Q: A methionine sits in a loop of the target, a CHC2 zinc finger domain-containing protein from Comamonadaceae, beside strands bearing two tryptophans and a phenylalanine. A 69-residue helical minibinder is modelled against this patch.

Target: MKHISRKPAASSRTPSGYTGFSKRPSAKSSWVEIDPSVVFEDLLPDLAHGNNGFAWACCVFHDDNNPSLCVNVESGWYKCMSSNCGATGSNIVGFVSRLLGYEYAETRDYLEQHYG

Starting binder: PSFREMIAEALRRLFEALRENNADLDELADAFSEVFQLIESDQSREDQRDFMDVFGEFMAEFLREKRNG

Here is the predicted structure of the unmutated complex.
């Protein structure tokens, strides 16, 4: 048995992921640890909490003063109830991806950097 | 009957029908949002809030049932 444990002994705190260009380790995703409630409360300052994680806010995907956006702060699910919008998704990464216009992988990096 | 009571009864019937057909969360929310959209032009801000409260109660019940099943 030789020294197989190739710890990425890189001294940087932000891993650059240099274990190979074509493969990514499947471990450690900070997005698994990111609480959607923290993200929603930060991005939706007028969030009105209801029961069992459901909450309402003015939608960020269209412009009105009616609290038509329903979110679930436990799952990251969201749906705008407005007839002219209807933005919806099942997780916080998709919510932020739609809000910022980022690709999914870029959005996960953003969330890890700002909330991780 | 108040608006809240009428909406609660209508959404209860819809919830039960969707549950019997194994609807998922998104299908339930879509069906409820269609009801909201049918009434949104004629409803006060207060009535819209009442709808969202009743909506939240049924969505919470649905999630609770998913955990138990």
């Amino acid at each position: 048995m030789k020294h197989i444990s190739r710890k990425p002994a890189a001294s940087s705190r932000t891993p650059s992921g240099y274990t190979g260009f074509s493969k990514r380790p499947s471990a450690k995703s900070s997005w698994v640890e990111i609480d959607p409630s923290v993200v929603f409360e930060d991005l939706l300052p007028d969030l009105a909490h209801g029961n069992n994680g459901f909450a309402w806010a003015c939608c960020v995907f269209h412009d009105d003063n009616n609290p038509s956006l329903c979110v679930n702060v436990e799952s990251g699910w969201y749906k705008c109830m407005s007839s002219n919008c209807g933005a919806t998704g099942s997780n916080i990464v998709g919510f932020v991806s739609r809000l910022l216009g980022y690709e999914y992988a870029e959005t996960r990096d953003y969330l890890e950097q700002h909330y991780g | 009957p108040s608006f809240r009571e009428m909406i609660a009864e209508a959404l209860r019937r819809l919830f039960e029908a969707l549950r019997e057909n194994n609807a998922d969360l998104d299908e339930l929310a879509d069906a409820f949002s269609e009801v909201f959209q049918l009434i949104e032009s004629d409803q006060s801000r207060e009535d819209q809030r009442d709808f969202m409260d009743v909506f939240g109660e049924f969505m919470a019940e649905f999630l609770r049932e998913k955990r138990n099943g």

How do they meet?

A: That methionine is the target's M81, and the binder surrounds it with S33 and F36 from helix 2 and M52 and F55 from helix 3. Helix 2 also reaches the target's W77 and K79, and helix 3 its F54 and W56. All structures here, and all verdicts on whether binding rises, falls or holds, are computed rather than measured. Each step changes the incumbent, the best binder so far.

Q: Assess whether D26T with M52L damages predicted binding.

A: It does; predicted binding suffers. In the incumbent, D26 hydrogen-bonds to target W77, and M52 lies against target W56 and M81. Threonine and branched leucine may lack the reach, but the variant cannot be placed reliably, so its contacts are unknown.

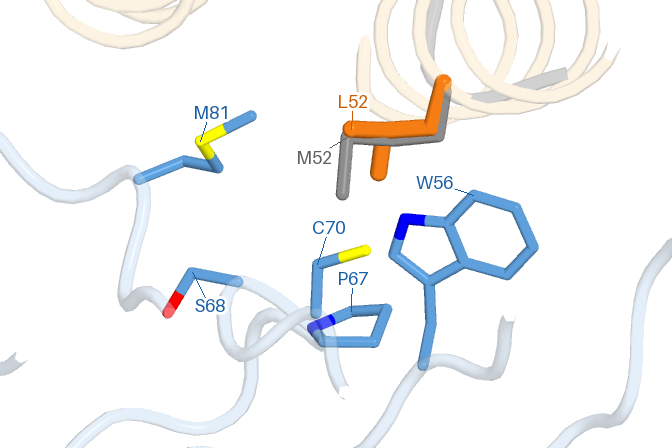
M52L near target W56 and M81, with the old side chain gray, the new one orange and target residues blue. Each close-up shows one of several predicted models, with close polar atoms joined by dashes; some don't hold up in repeat predictions, and the text doesn't count them.

Q: Would D30N, R45I and A60L strengthen the modelled grip?

A: No, they weaken it, and the docking becomes uncertain. Neutral asparagine cannot keep D30's salt bridge to target K79, and isoleucine cannot copy R45's hydrogen bond to the backbone of target N65. Leucine also adds bulk where A60 meets target N52. Any of these could be responsible.

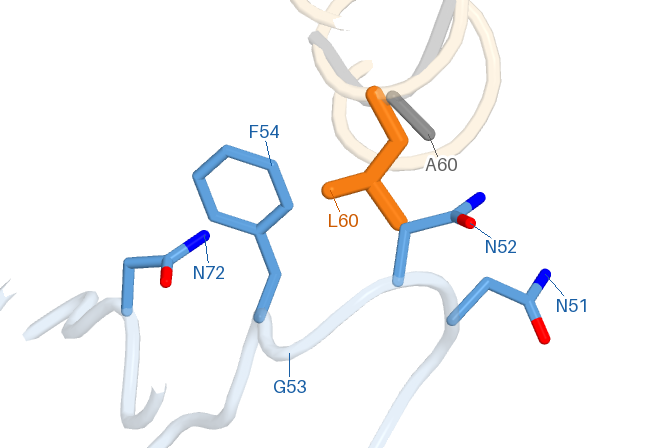
A60L beside target N51, N52 and F54.

Q: Is the Q37W, F55W variant predicted to bind more tightly than the incumbent?

A: No; predicted binding is weaker. Q37 hydrogen-bonds to the backbone of target M81 and touches S83, while F55 rests on target C70 and M81. Two tryptophans may crowd that area, though no dependable structure emerges to show it.

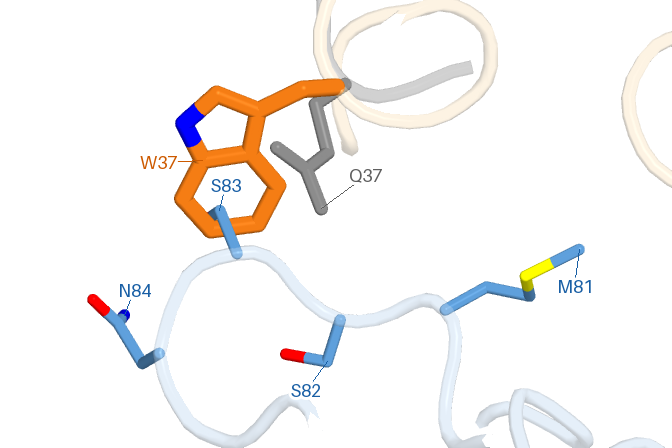
Q37W by the target loop from M81 to N84.

Q: Assess whether A29S with S33L harms binding in the model.

A: It does; modelled binding drops, with no clear placement. A29 sits against target W77 and S33 against target M81. A hydroxyl may suit the ring less than a plain methyl does, or leucine may hold the helix away from the methionine.

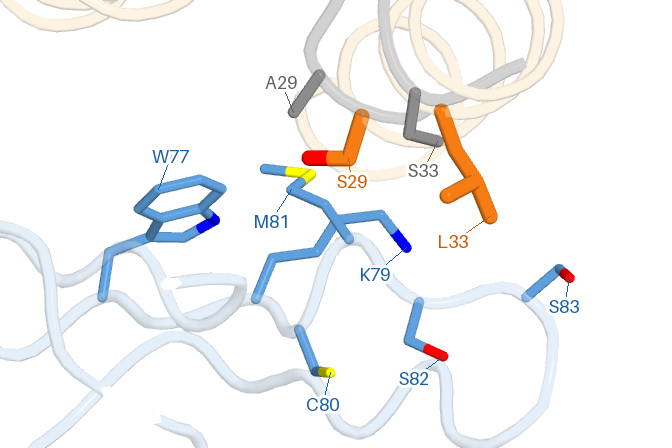
S33L and A29S facing target W77, K79 and M81.

Q: Would D26R, M52W and R67K firm up the predicted hold?

A: No, they loosen it, leaving the arrangement in doubt. Arginine cannot accept a hydrogen bond from target W77 as D26 presumably does, and tryptophan is a rigid substitute for M52 between target W56 and M81. R67 has no lasting target contact to lose.

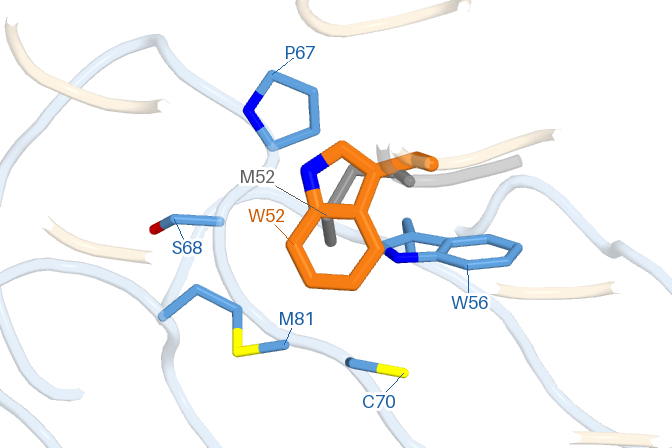
M52W among target W56, P67 and M81.

Q: Does Q37W paired with F55L give tighter computed binding?

A: No; it comes out weaker, without a settled binding mode. Q37's amide again leaves the backbone of target M81, and this time the side chain over target C70 and M81 shrinks. Both pairings contain Q37W, so neither isolates what position 55 tolerates.

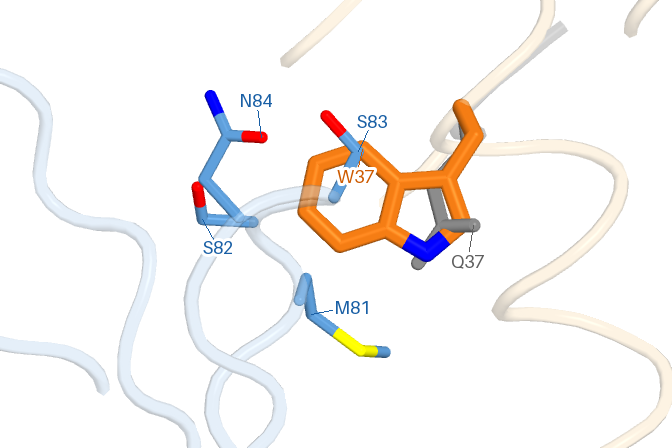
Q37W next to target M81, S82 and S83.

Q: Assess whether S33A, M52R and E57I damage predicted binding.

A: They don't; predicted binding improves, and this variant becomes the incumbent. A33 keeps serine's contact with target M81. R52 gives up M81 but stays on target W56, adding a contact with P67 and a hydrogen bond to N66. Arginine plausibly suits this spot because it can lie along a ring while its tip reaches a polar partner. Binder F55 now meets target W56 too. I57 loses glutamate's hydrogen bond to target N51 and only grazes it. The three changes share the credit.

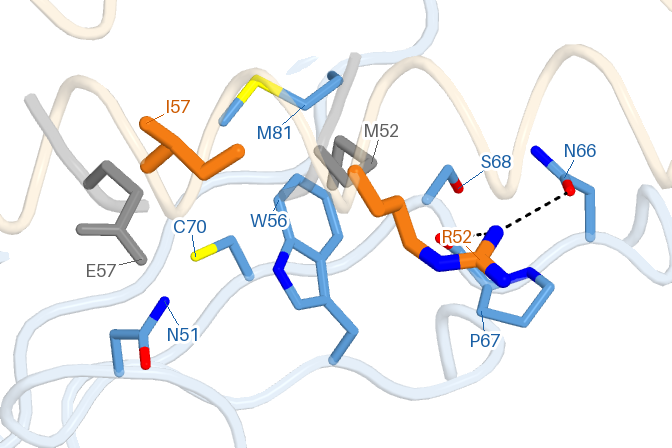
M52R and E57I with target N51, W56, N66 and P67.

Q: Would R45D and F51E strengthen the modelled grip?

A: No, they weaken it greatly, and no trustworthy complex forms. Aspartate cannot donate R45's hydrogen bond to the backbone of target N65, and it may be repelled by target D64. Glutamate puts a charge where binder F51 brushes target W56.

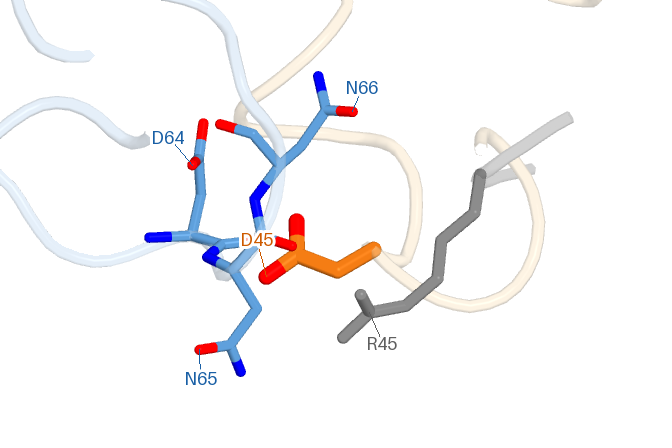
R45D near target D64, N65 and N66.

Q: Is the D30E, E40F, R52Y variant expected to bind more tightly?

A: No; expected binding is far weaker, and its position is unresolved. Glutamate keeps D30's charge but may misalign the salt bridge to target K79. Phenylalanine cannot make E40's hydrogen bond to the backbone of target S83, and tyrosine may not reproduce R52's fit along target W56, P67 and N66.

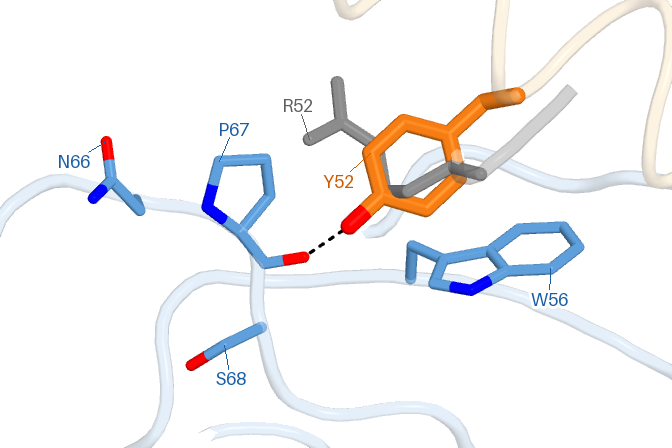
R52Y beside target W56, N66 and P67.

Q: Assess whether D26F, Q48T and R52F hurt computed binding.

A: They do, badly, and the model finds no convincing fit. All three replace hydrogen-bonding residues: D26 bonds to target W77, and Q48 and R52 to target N66. Phenylalanine's side chain makes no such bonds, and threonine may be too short.

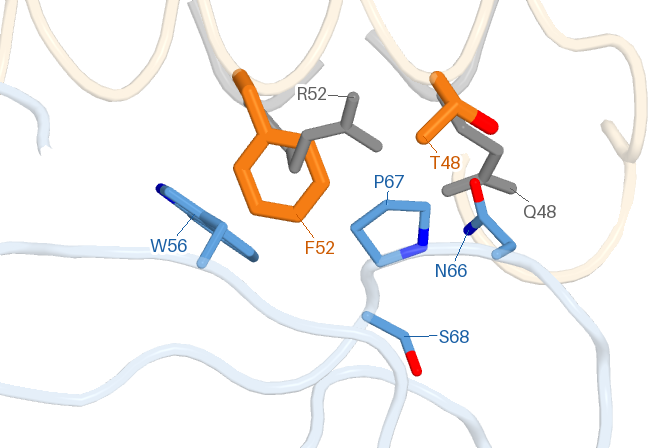
R52F and Q48T near target W56 and N66.

Q: Would Q37N, E40L and L63Q tighten the predicted grip?

A: No, it stays roughly where it was, and the incumbent stands. N37 keeps glutamine's bond to the backbone of target M81, adds one to that of S83 and touches S82 and S83. L40 loses glutamate's bond to target S83, so gain and loss may cancel. Q63 leans on target F54 as leucine does.

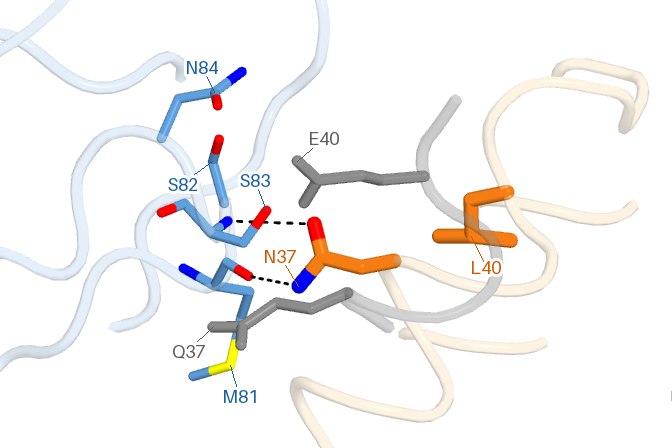
Q37N and E40L along target M81, S82 and S83.

Q: Does the E16L, D42E, A60G variant bind more tightly in the model?

A: Yes, modelled binding is far tighter, and all three changes carry forward. Position 16 in helix 1 and position 42 in a loop have no stable target contact before or after. Where A60 presses on target N52, G60 only skims N52 and F54. Meanwhile binder G56 gains a backbone hydrogen bond to target N52, and binder F55 reaches target F54. Removing the methyl may let helix 3 settle closer, though A60G is not tested alone. The gain comes despite binder E40 now lying near the like-charged target D64.

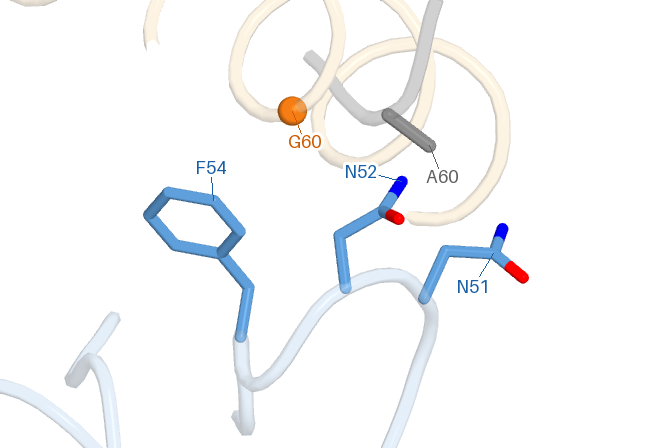
A60G with target N51, N52 and F54.

Q: Assess whether L18A with N21Q damages predicted binding.

A: It doesn't; predicted binding improves, making this the incumbent. Both positions are in helix 1, and neither engages the target consistently, before or after. The contacts do not explain the gain.

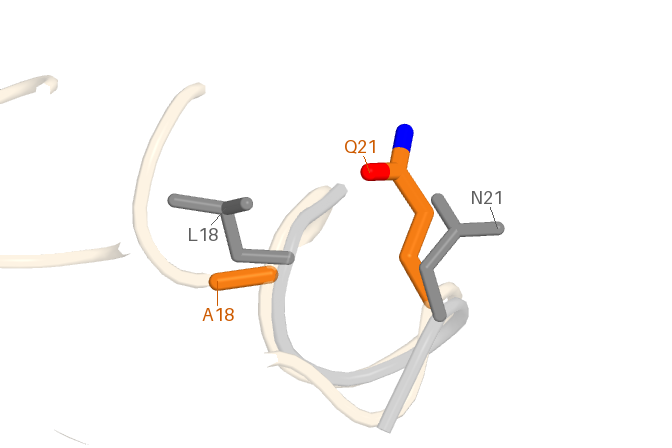
L18A and N21Q, with no target residue close enough to be drawn.

Q: Would L25Y, D53Y and F55A strengthen the computed grip?

A: No, they weaken it sharply, and the binder has no definite seat. F55 now spans target F54, W56, C70 and M81, so alanine probably leaves a hollow. Tyrosines also replace D53, which hydrogen-bonds to target N51, and L25, which rests on target W77. The blame cannot be divided.

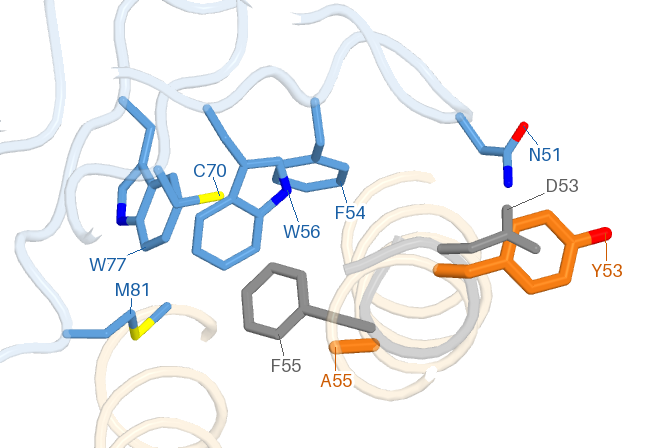
F55A and D53Y among target N51, F54, W56 and M81.

Q: Is the L25Q, F51Y variant predicted to bind more tightly than the incumbent?

A: Yes, it is predicted to bind more tightly, and both changes are kept. Q25 lies against target W77 as leucine does, so a polar tip is acceptable there. Y51 makes firm contact with target W56, which phenylalanine only brushes. That fuller aromatic contact may contribute, although binder M59 loses a contact with target W77.

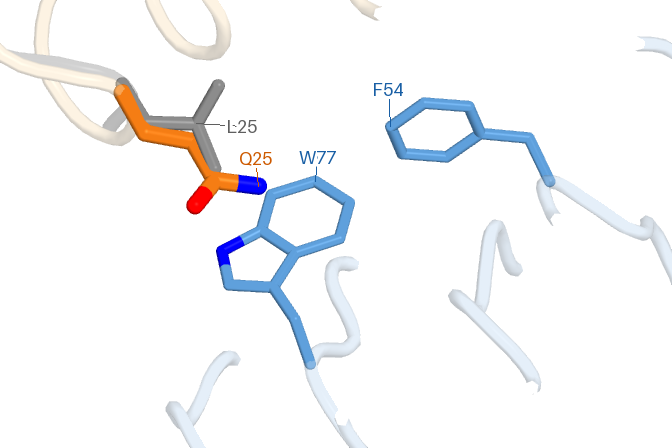
L25Q beside target F54 and W77.

Q: Assess whether Q25N, Y51L and D53E impair modelled binding.

A: They do; it suffers severely, and the orientation becomes unreliable. Asparagine shortens Q25's reach toward target W77, leucine removes Y51's ring from target W56, and glutamate lengthens D53 at its hydrogen bond to target N51. Size and shape may matter even where the chemistry is similar.

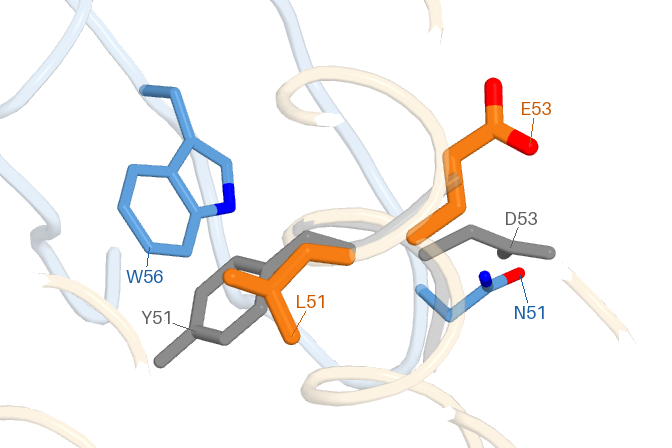
D53E and Y51L with target N51 and W56.

Q: Would F15R and Q37E improve the predicted hold?

A: No, they weaken it drastically, and no credible docking results. Q37 touches target S82 and S83 and bonds to the backbone of M81, probably as a donor, a role open to asparagine but not to charged glutamate. F15 has no regular target contact, but arginine there could disturb the binder's own core.

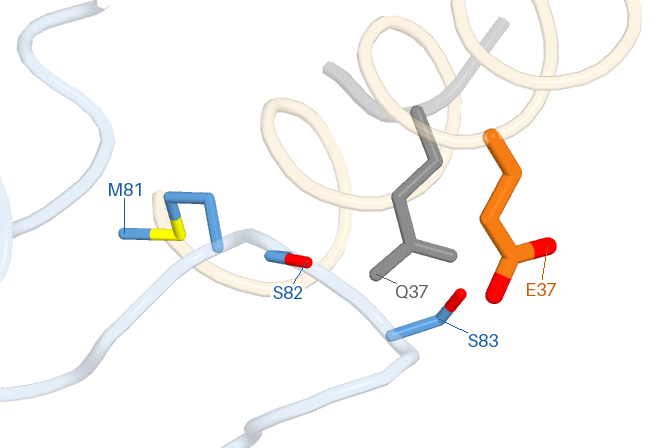
Q37E facing target M81, S82 and S83.

Q: Does the D26L, M59V variant have tighter computed binding?

A: No; it is much weaker, and the model cannot settle on a complex. Leucine cannot keep D26's hydrogen bond to target W77, and valine may fall short of target F54, which M59 covers.

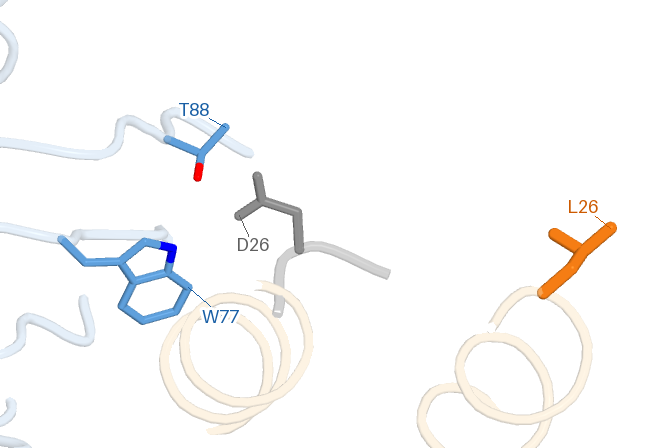
D26L near target W77 and T88.

Q: Which design is best overall?

A: The incumbent, which carries E16L, L18A, N21Q, L25Q, S33A, D42E, F51Y, M52R, E57I and A60G. It is predicted to bind far better than the start, with a confidently modelled interface.

Its sequence: PSFREMIAEALRRLFLAAREQNADQDELADAFAEVFQLIESEQSREDQRDYRDVFGIFMGEFLREKRNG

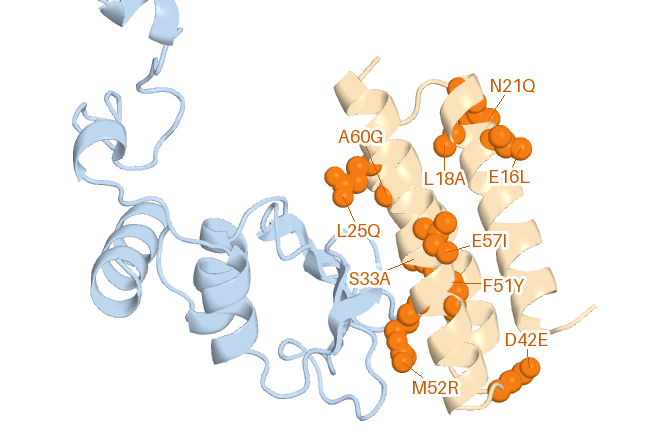
The whole final complex, target pale blue and binder pale orange, with side chains that differ from the start as orange spheres.

Q: What does this target want from a binder?

A: The predictions favor a hydrophobic center with well-matched polar contacts around it. Binder F55 spans target F54, W56, C70 and M81, while F36 and a small A33 also enclose M81, and M59 covers F54. Target W56 takes an aromatic Y51 and a long, flexible R52. Target W77 takes Q25, a small A29 and a hydrogen bond from D26.

At the edges, the favored designs keep D30 for the salt bridge to target K79, D53 for target N51, and an amide at 37, glutamine or asparagine, for the backbone of target M81. Glycines at 56 and 60 appear to leave room for target N52.

The predictions argue against replacing D26, D30 or F55, and against bulk at 33 or 60, aromatics at 52, tryptophan or glutamate at 37, and acids at 45 or 51. Every step combines changes, so these cautions are inferences from groups, not verdicts on single residues.